# Side-chain changes in a nanobody against a DUF3253 protein

The target was a DUF3253 domain-containing protein from Chloroflexota.

Target sequence: MPKPRKIRISDEAVFETILQLCAASWPDETVRPEDIAMTLYEPEWQALTKRIRLAVKQLAEAGHVQILRKGKPVSPDDFKGVYRVQLSDSFWHDTSDELITPAE

Starting nanobody, numbered sequentially rather than by an antibody scheme: EVKLVESGGGLVQPGGSLRLSCAASGFSINIYTVGWYRQTPGKQRDLVADINGGGNARYGDSVKGRFTISRDNTKNTVYLQMNSLKPEDTAVYYCAARLPIGGDNAYWGQGTQVTVSS

Predicted complex (target, then binder):
Amino acid sequence: MPKPRKIRISDEAVFETILQLCAASWPDETVRPEDIAMTLYEPEWQALTKRIRLAVKQLAEAGHVQILRKGKPVSPDDFKGVYRVQLSDSFWHDTSDELITPAE
Amino acid sequence: EVKLVESGGGLVQPGGSLRLSCAASGFSINIYTVGWYRQTPGKQRDLVADINGGGNARYGDSVKGRFTISRDNTKNTVYLQMNSLKPEDTAVYYCAARLPIGGDNAYWGQGTQVTVSS
């Protein structure tokens, strides 16, 4: 049985693709994991499903995206089955003075 | 296809001001944390300031209060306003962009020289 082609896509490319697709559809549309996968590697995009799910979880934990099932936000710790991704409101509008670098 | 281009460097006397620009092409800067770094010969690149996609800025201790980083997403550009310049600020200034998650800058500019001399 021939081995599948080796996929040479960096984690940075995965994060970039998720965020760029979500930003392009903001605020009216959400993004399917399949669209992210096909953008990254159309010939064998199904092989990316687990990597994309992990990356989406990490972005949601960091507050950059939200994960939606049937249009409702769900926890990044427990999302199975069909989901969509959207930038969180805090990605664009949360301005935090806690990020100001101390003088010293 | 993707690049960052710095401009605005030059020669200035101590106490003077410069405004650096970092223009991005081939991608939208909206999702990126963009930073300015500086390097003197024989030294590593030091973070001067960065600004995330939401507009939150951080500054190095030696420039806080004198430098201001800002972004204009409609022009796909990040700026560094440099006031009260000192000879110690002399360096090559680089613009770099990274995603808000992950470690390394994905894109770097070619650098612009800033020289502060009497």

All structures and outcomes here were computed, not measured, and real binding may differ.

## 1. P100->G

In the binder's CDR3, P100 rested against target L19 and H64. Replacing it with glycine was predicted to weaken binding. The complex could no longer be modelled reliably, perhaps because glycine removed both the ring's contact surface and its restraint on the loop.

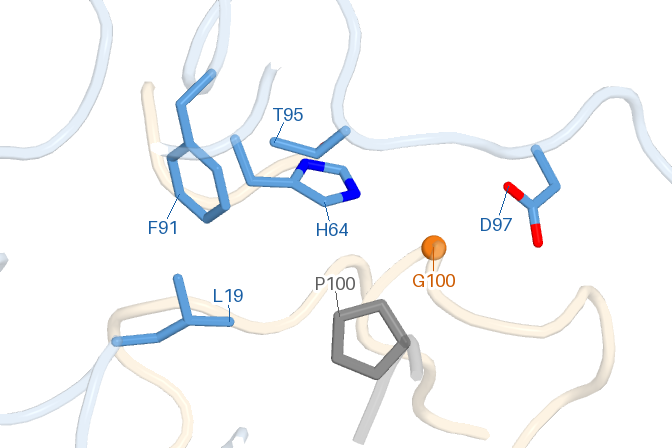
P100->G near target L19, H64 and F91, with the old side chain gray, the new one orange and target residues blue. These views use one predicted model apiece and draw its polar contacts as dashes; a bond that most other predictions lack is treated as absent in the text.

## 2. R58->K/I101->R

R58 in CDR2 touched target L99, while I101 in CDR3 lay against target F15, Q58 and L59. The pair was expected to reduce affinity relative to the start. No dependable pose emerged. A charge beside hydrophobic F15 and L59 was a plausible cause, though it was not tested alone.

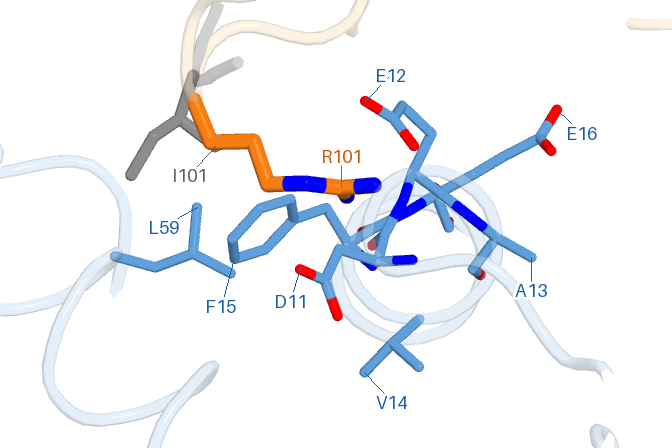
I101->R laid onto the earlier pose, near target E12, F15 and L59.

## 3. I101->Y/G103->F

Aromatic rings replaced I101, on the target's F15 patch, and CDR3's G103, which had no steady partner. Predicted affinity stayed about the same, so the start was retained. In a shifted pose, Y101 touched target H64 and made backbone hydrogen bonds to H64 and D94. F103 covered target F15 and L19, possibly compensating for the lost isoleucine.

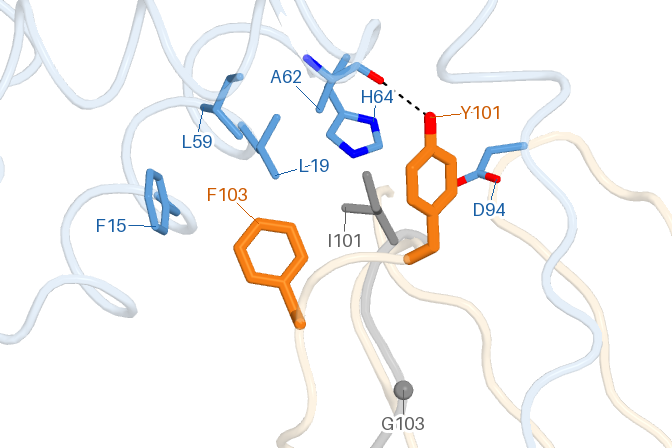
I101->Y/G103->F near target F15, L19, H64 and D94, with the old binder laid onto the new pose.

## 4. R58->K/Y107->K

R58 contacted target L99, and Y107 in CDR3 hydrogen-bonded to target E16. The two lysines were predicted to strengthen binding, making this the best design so far. The binder shifted: K58 met target D97 and L99, K107 only grazed E16, and framework Y37 and R45 reached target P102 and E104, the latter through a salt bridge. Extra positive charge may have suited this acidic surface, but neither change was isolated.

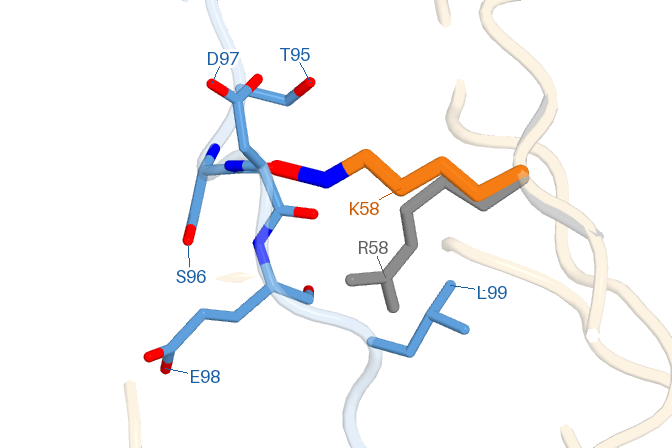
R58->K near target D97 and L99, with the old binder laid onto the new pose.

## 5. Y59->M/R98->F

Y59 in CDR2 had no consistent contact, and R98 in CDR3 leaned on target I100. Expected affinity was essentially unchanged, and neither change was kept. M59 brushed target L99, while F98 met I100 and P102. New hydrogen bonds from CDR2 to the target's backbone brought no evident net benefit.

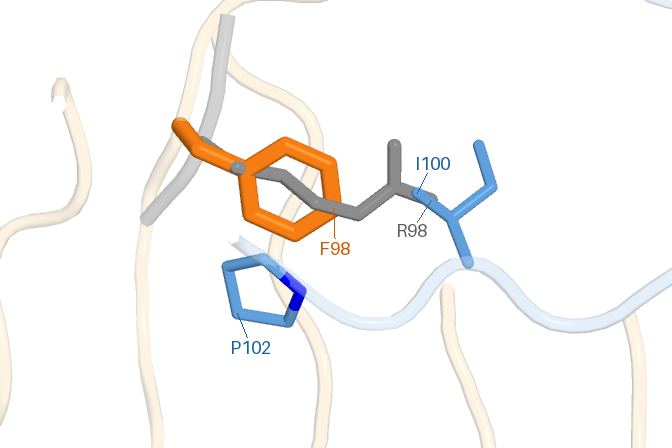
R98->F beside target I100 and P102.

## 6. G103->R

Binder G103 still lacked a steady partner. Arginine left predicted binding much as it was and was not retained. It found no lasting contact either. Elsewhere, a salt bridge formed between K58 and target D97, while that between R45 and target E104 disappeared.

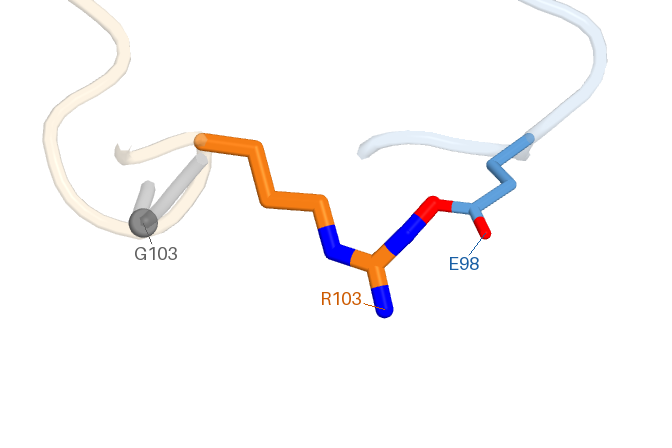
G103->R near target E98.

## 7. N52->Y/P100->H

N52 in CDR2 had no regular contact. P100 sat against target H64 and F91, with a backbone hydrogen bond to H64. Together the changes were expected to reduce affinity. The pose moved, Y52 touched target D94, and H100 kept the hydrogen bond but lost the packing. As in trial 1, losing proline's shape may have mattered.

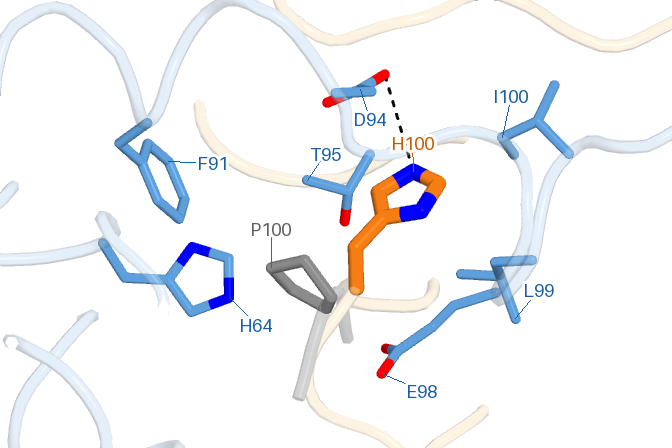
P100->H near target H64, F91 and D94.

## 8. N30->I/I31->L

In CDR1, N30 skimmed target Q20, A23 and W92, while I31 nestled against L19, Q20 and F91. This combination was predicted to weaken binding greatly. With no trustworthy pose, the contacts offered no explanation, and the loss could not be assigned to either change.

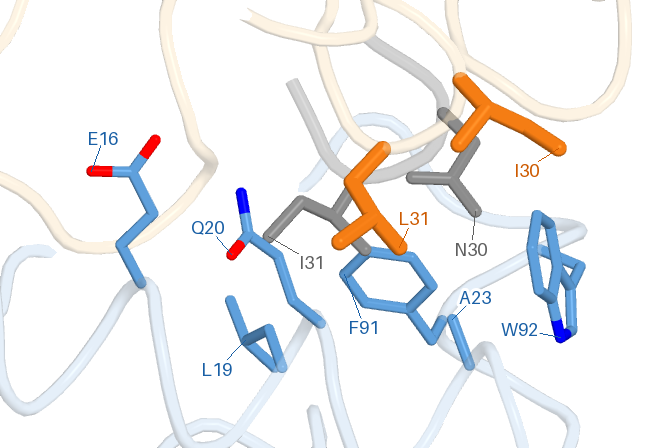
N30->I/I31->L near target L19, Q20, A23, F91 and W92.

## 9. I31->P/G54->K

I31 occupied the target's L19, Q20 and F91 patch, and G54 in CDR2 lightly touched target W92. Predicted affinity held level, leaving the trial 4 design in place. The pose shifted, with P31 against target Q20, A23 and F91, and K54 along W92. Binder L99 picked up target L19, perhaps covering what position 31 had left.

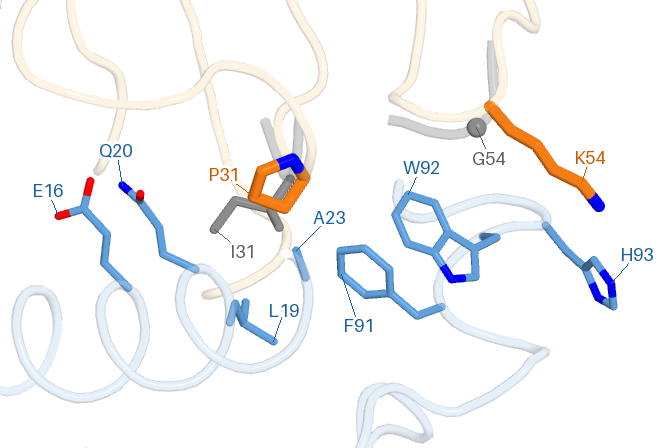
I31->P/G54->K near target Q20, A23, F91 and W92.

## 10. I31->L

This time I31, the partner of target L19, Q20 and F91, changed alone. Leucine was expected to reduce affinity. It kept those neighbours and added A23 and W92, but the binder moved, losing S28's hydrogen bond to target Q20 and framework packing against target P102 and E104. Leucine's different branching may have fitted locally at the expense of the wider interface.

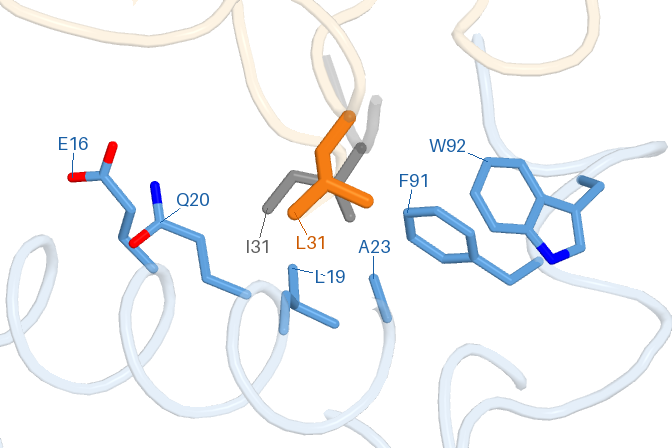
I31->L among target L19, Q20, A23, F91 and W92.

## 11. D50->K

D50 in CDR2 made only glancing contact with target I100. Reversing its charge had little effect on predicted binding and was not carried forward. K50 formed a salt bridge with target D97, but such pairs often barely repay the cost of displacing water.

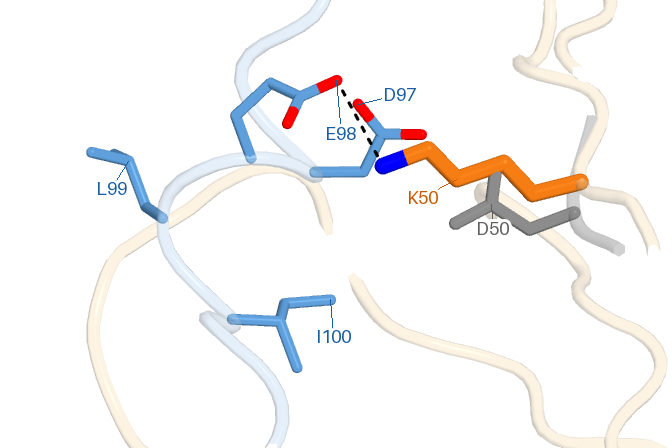
D50->K near target D97 and I100.

## 12. N56->Y

N56 in CDR2 just reached target T95. With tyrosine, expected affinity was about level with the best design so far, so asparagine stayed. The ring met target H93, a gain possibly offset by R45 losing its salt bridge to target E104.

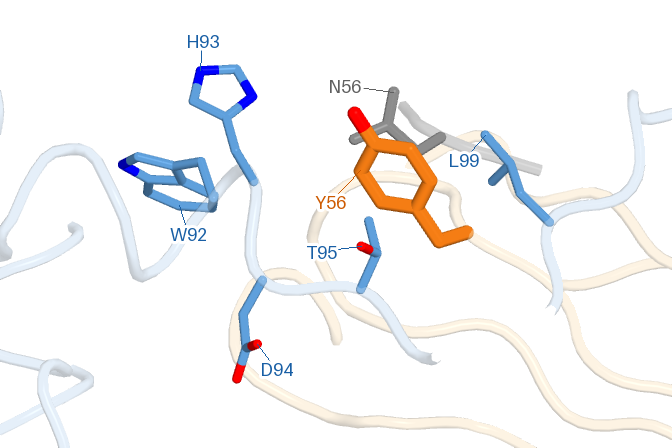
N56->Y near target H93 and T95.

## 13. S28->T/P100->G

The backbones of S28 in CDR1 and P100 hydrogen-bonded to target Q20 and H64 respectively, and P100 also pressed against H64 and F91. Binding was predicted to weaken. Both bonds gave way to faint contacts. A looser CDR3 would agree with trial 1, although threonine may have contributed.

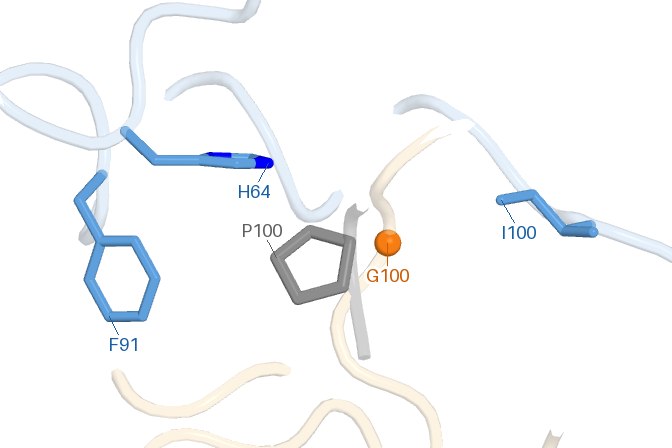
P100->G near target H64, F91 and I100.

## 14. G53->P/G103->R

G53 in CDR2 grazed target W92, and G103 had no stable contact. The pair was expected to enhance affinity and joined the two lysines in the best design so far. P53 settled against target F91 and W92, and R103 against I100. Proline often packs well on aromatic rings, and arginine alone had been neutral in trial 6, suggesting that P53 supplied the gain, by itself or together with R103.

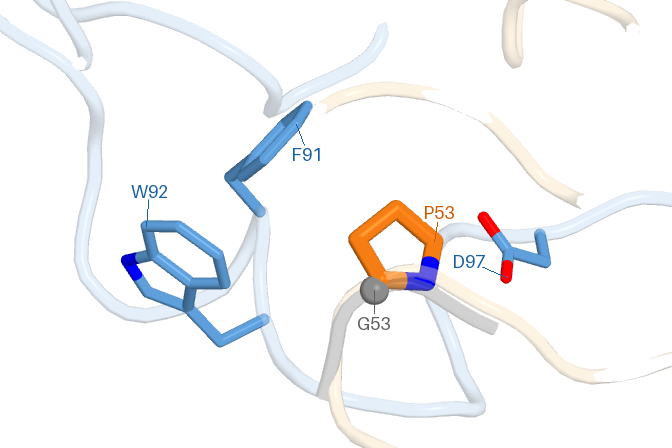
G53->P beside target F91 and W92.

## 15. L99->R

The binder's L99, in CDR3, lay across target E12 and E16. Arginine was predicted to weaken binding, even though it formed salt bridges with both glutamates and a hydrogen bond to E12's backbone. Partly burying these charges may have cost more than pairing them returned.

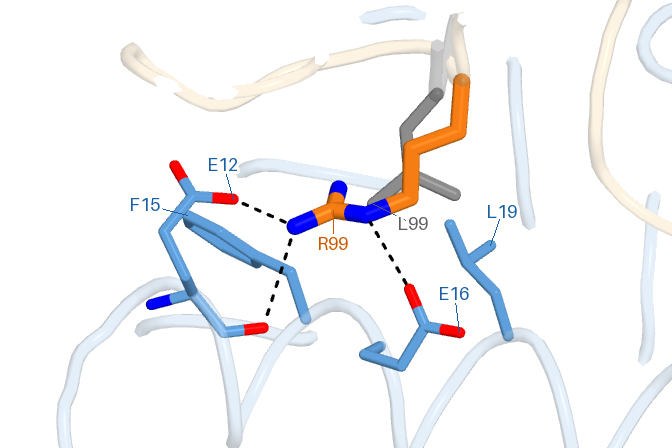
L99->R near target E12, F15 and E16.

## 16. G102->L

G102 in CDR3 had no persistent target contact. Leucine was expected to enhance affinity greatly and was carried forward. It packed against target E12 and F15, although P100 lost contact with target L19. The likely benefit was added hydrophobic cover for F15 where there had been no side chain.

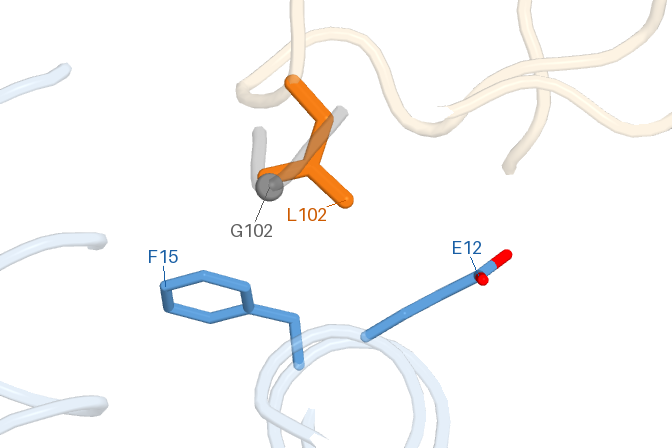
G102->L beside target E12 and F15.

## 17. I31->N/K58->Q

I31 now touched target E16, L19, Q20 and F91, and K58 hydrogen-bonded to the backbone of target S96. The changes were predicted to weaken binding sharply, and the binder could not be placed with confidence. A polar amide probably suited L19 and F91 poorly, but losing lysine's charge may also have mattered.

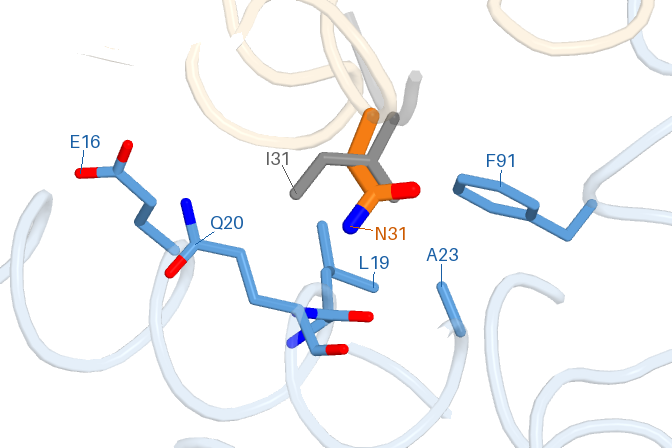
I31->N near target E16, L19, Q20 and F91.

## 18. I101->Y

I101 fitted against target F15, Q58, L59 and H64. Tyrosine on its own was expected to reduce affinity. It kept F15 and Q58 but exchanged L59 and H64 for A62. The larger ring may have fitted less snugly, a cost that F103 and the shifted pose could have masked in trial 3.

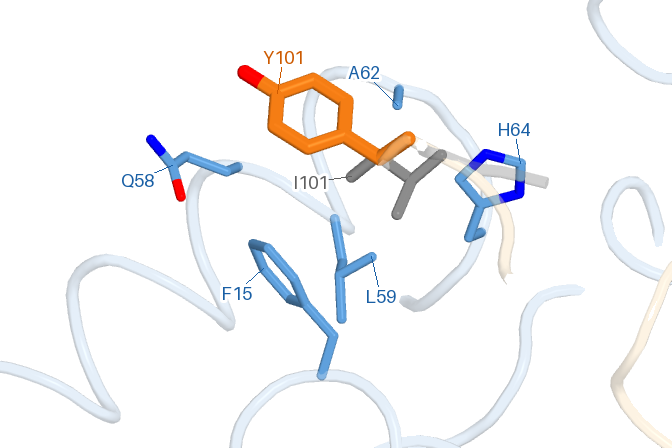
I101->Y among target F15, Q58, L59, A62 and H64.

## The resulting design

The best design overall came from trial 16 and carried G53->P/R58->K/G102->L/G103->R/Y107->K. It was predicted to bind far more strongly than the start, with a confidently modelled interface.

Final sequence: EVKLVESGGGLVQPGGSLRLSCAASGFSINIYTVGWYRQTPGKQRDLVADINPGGNAKYGDSVKGRFTISRDNTKNTVYLQMNSLKPEDTAVYYCAARLPILRDNAKWGQGTQVTVSS

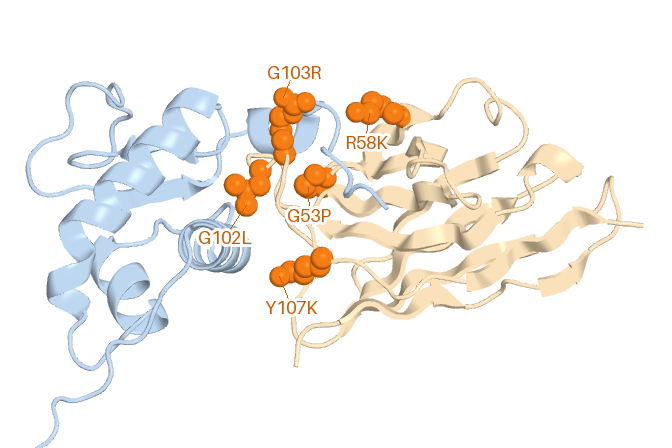
The final complex, with the target pale blue, the binder pale orange and side chains that differ from the start as orange spheres.

## What the predictions favored

The predictions favored aliphatic side chains at binder positions 99, 101 and 102 around target F15, with proline at 100 probably shaping the loop. Isoleucine at 31 suited target L19 and F91, although proline was tolerated alongside K54. Proline at 53, paired with R103, suited target F91 and W92.

Lysines at 58 and 107 were favored together, ultimately meeting the backbone of target S96 and the charge of E12. Binder R98, R103 and framework Y37, R45 and W108 held the target's tail from S96 to E104.

The changes to avoid, by these predictions, were replacing binder P100, placing arginine at 99, or introducing leucine at 31 or tyrosine at 101 alone. Asparagine at 31 and arginine at 101 were also suspect, though tested only in pairs. Despite the target's many acidic residues, well-fitted hydrophobic packing generally did more for predicted affinity than an extra salt bridge.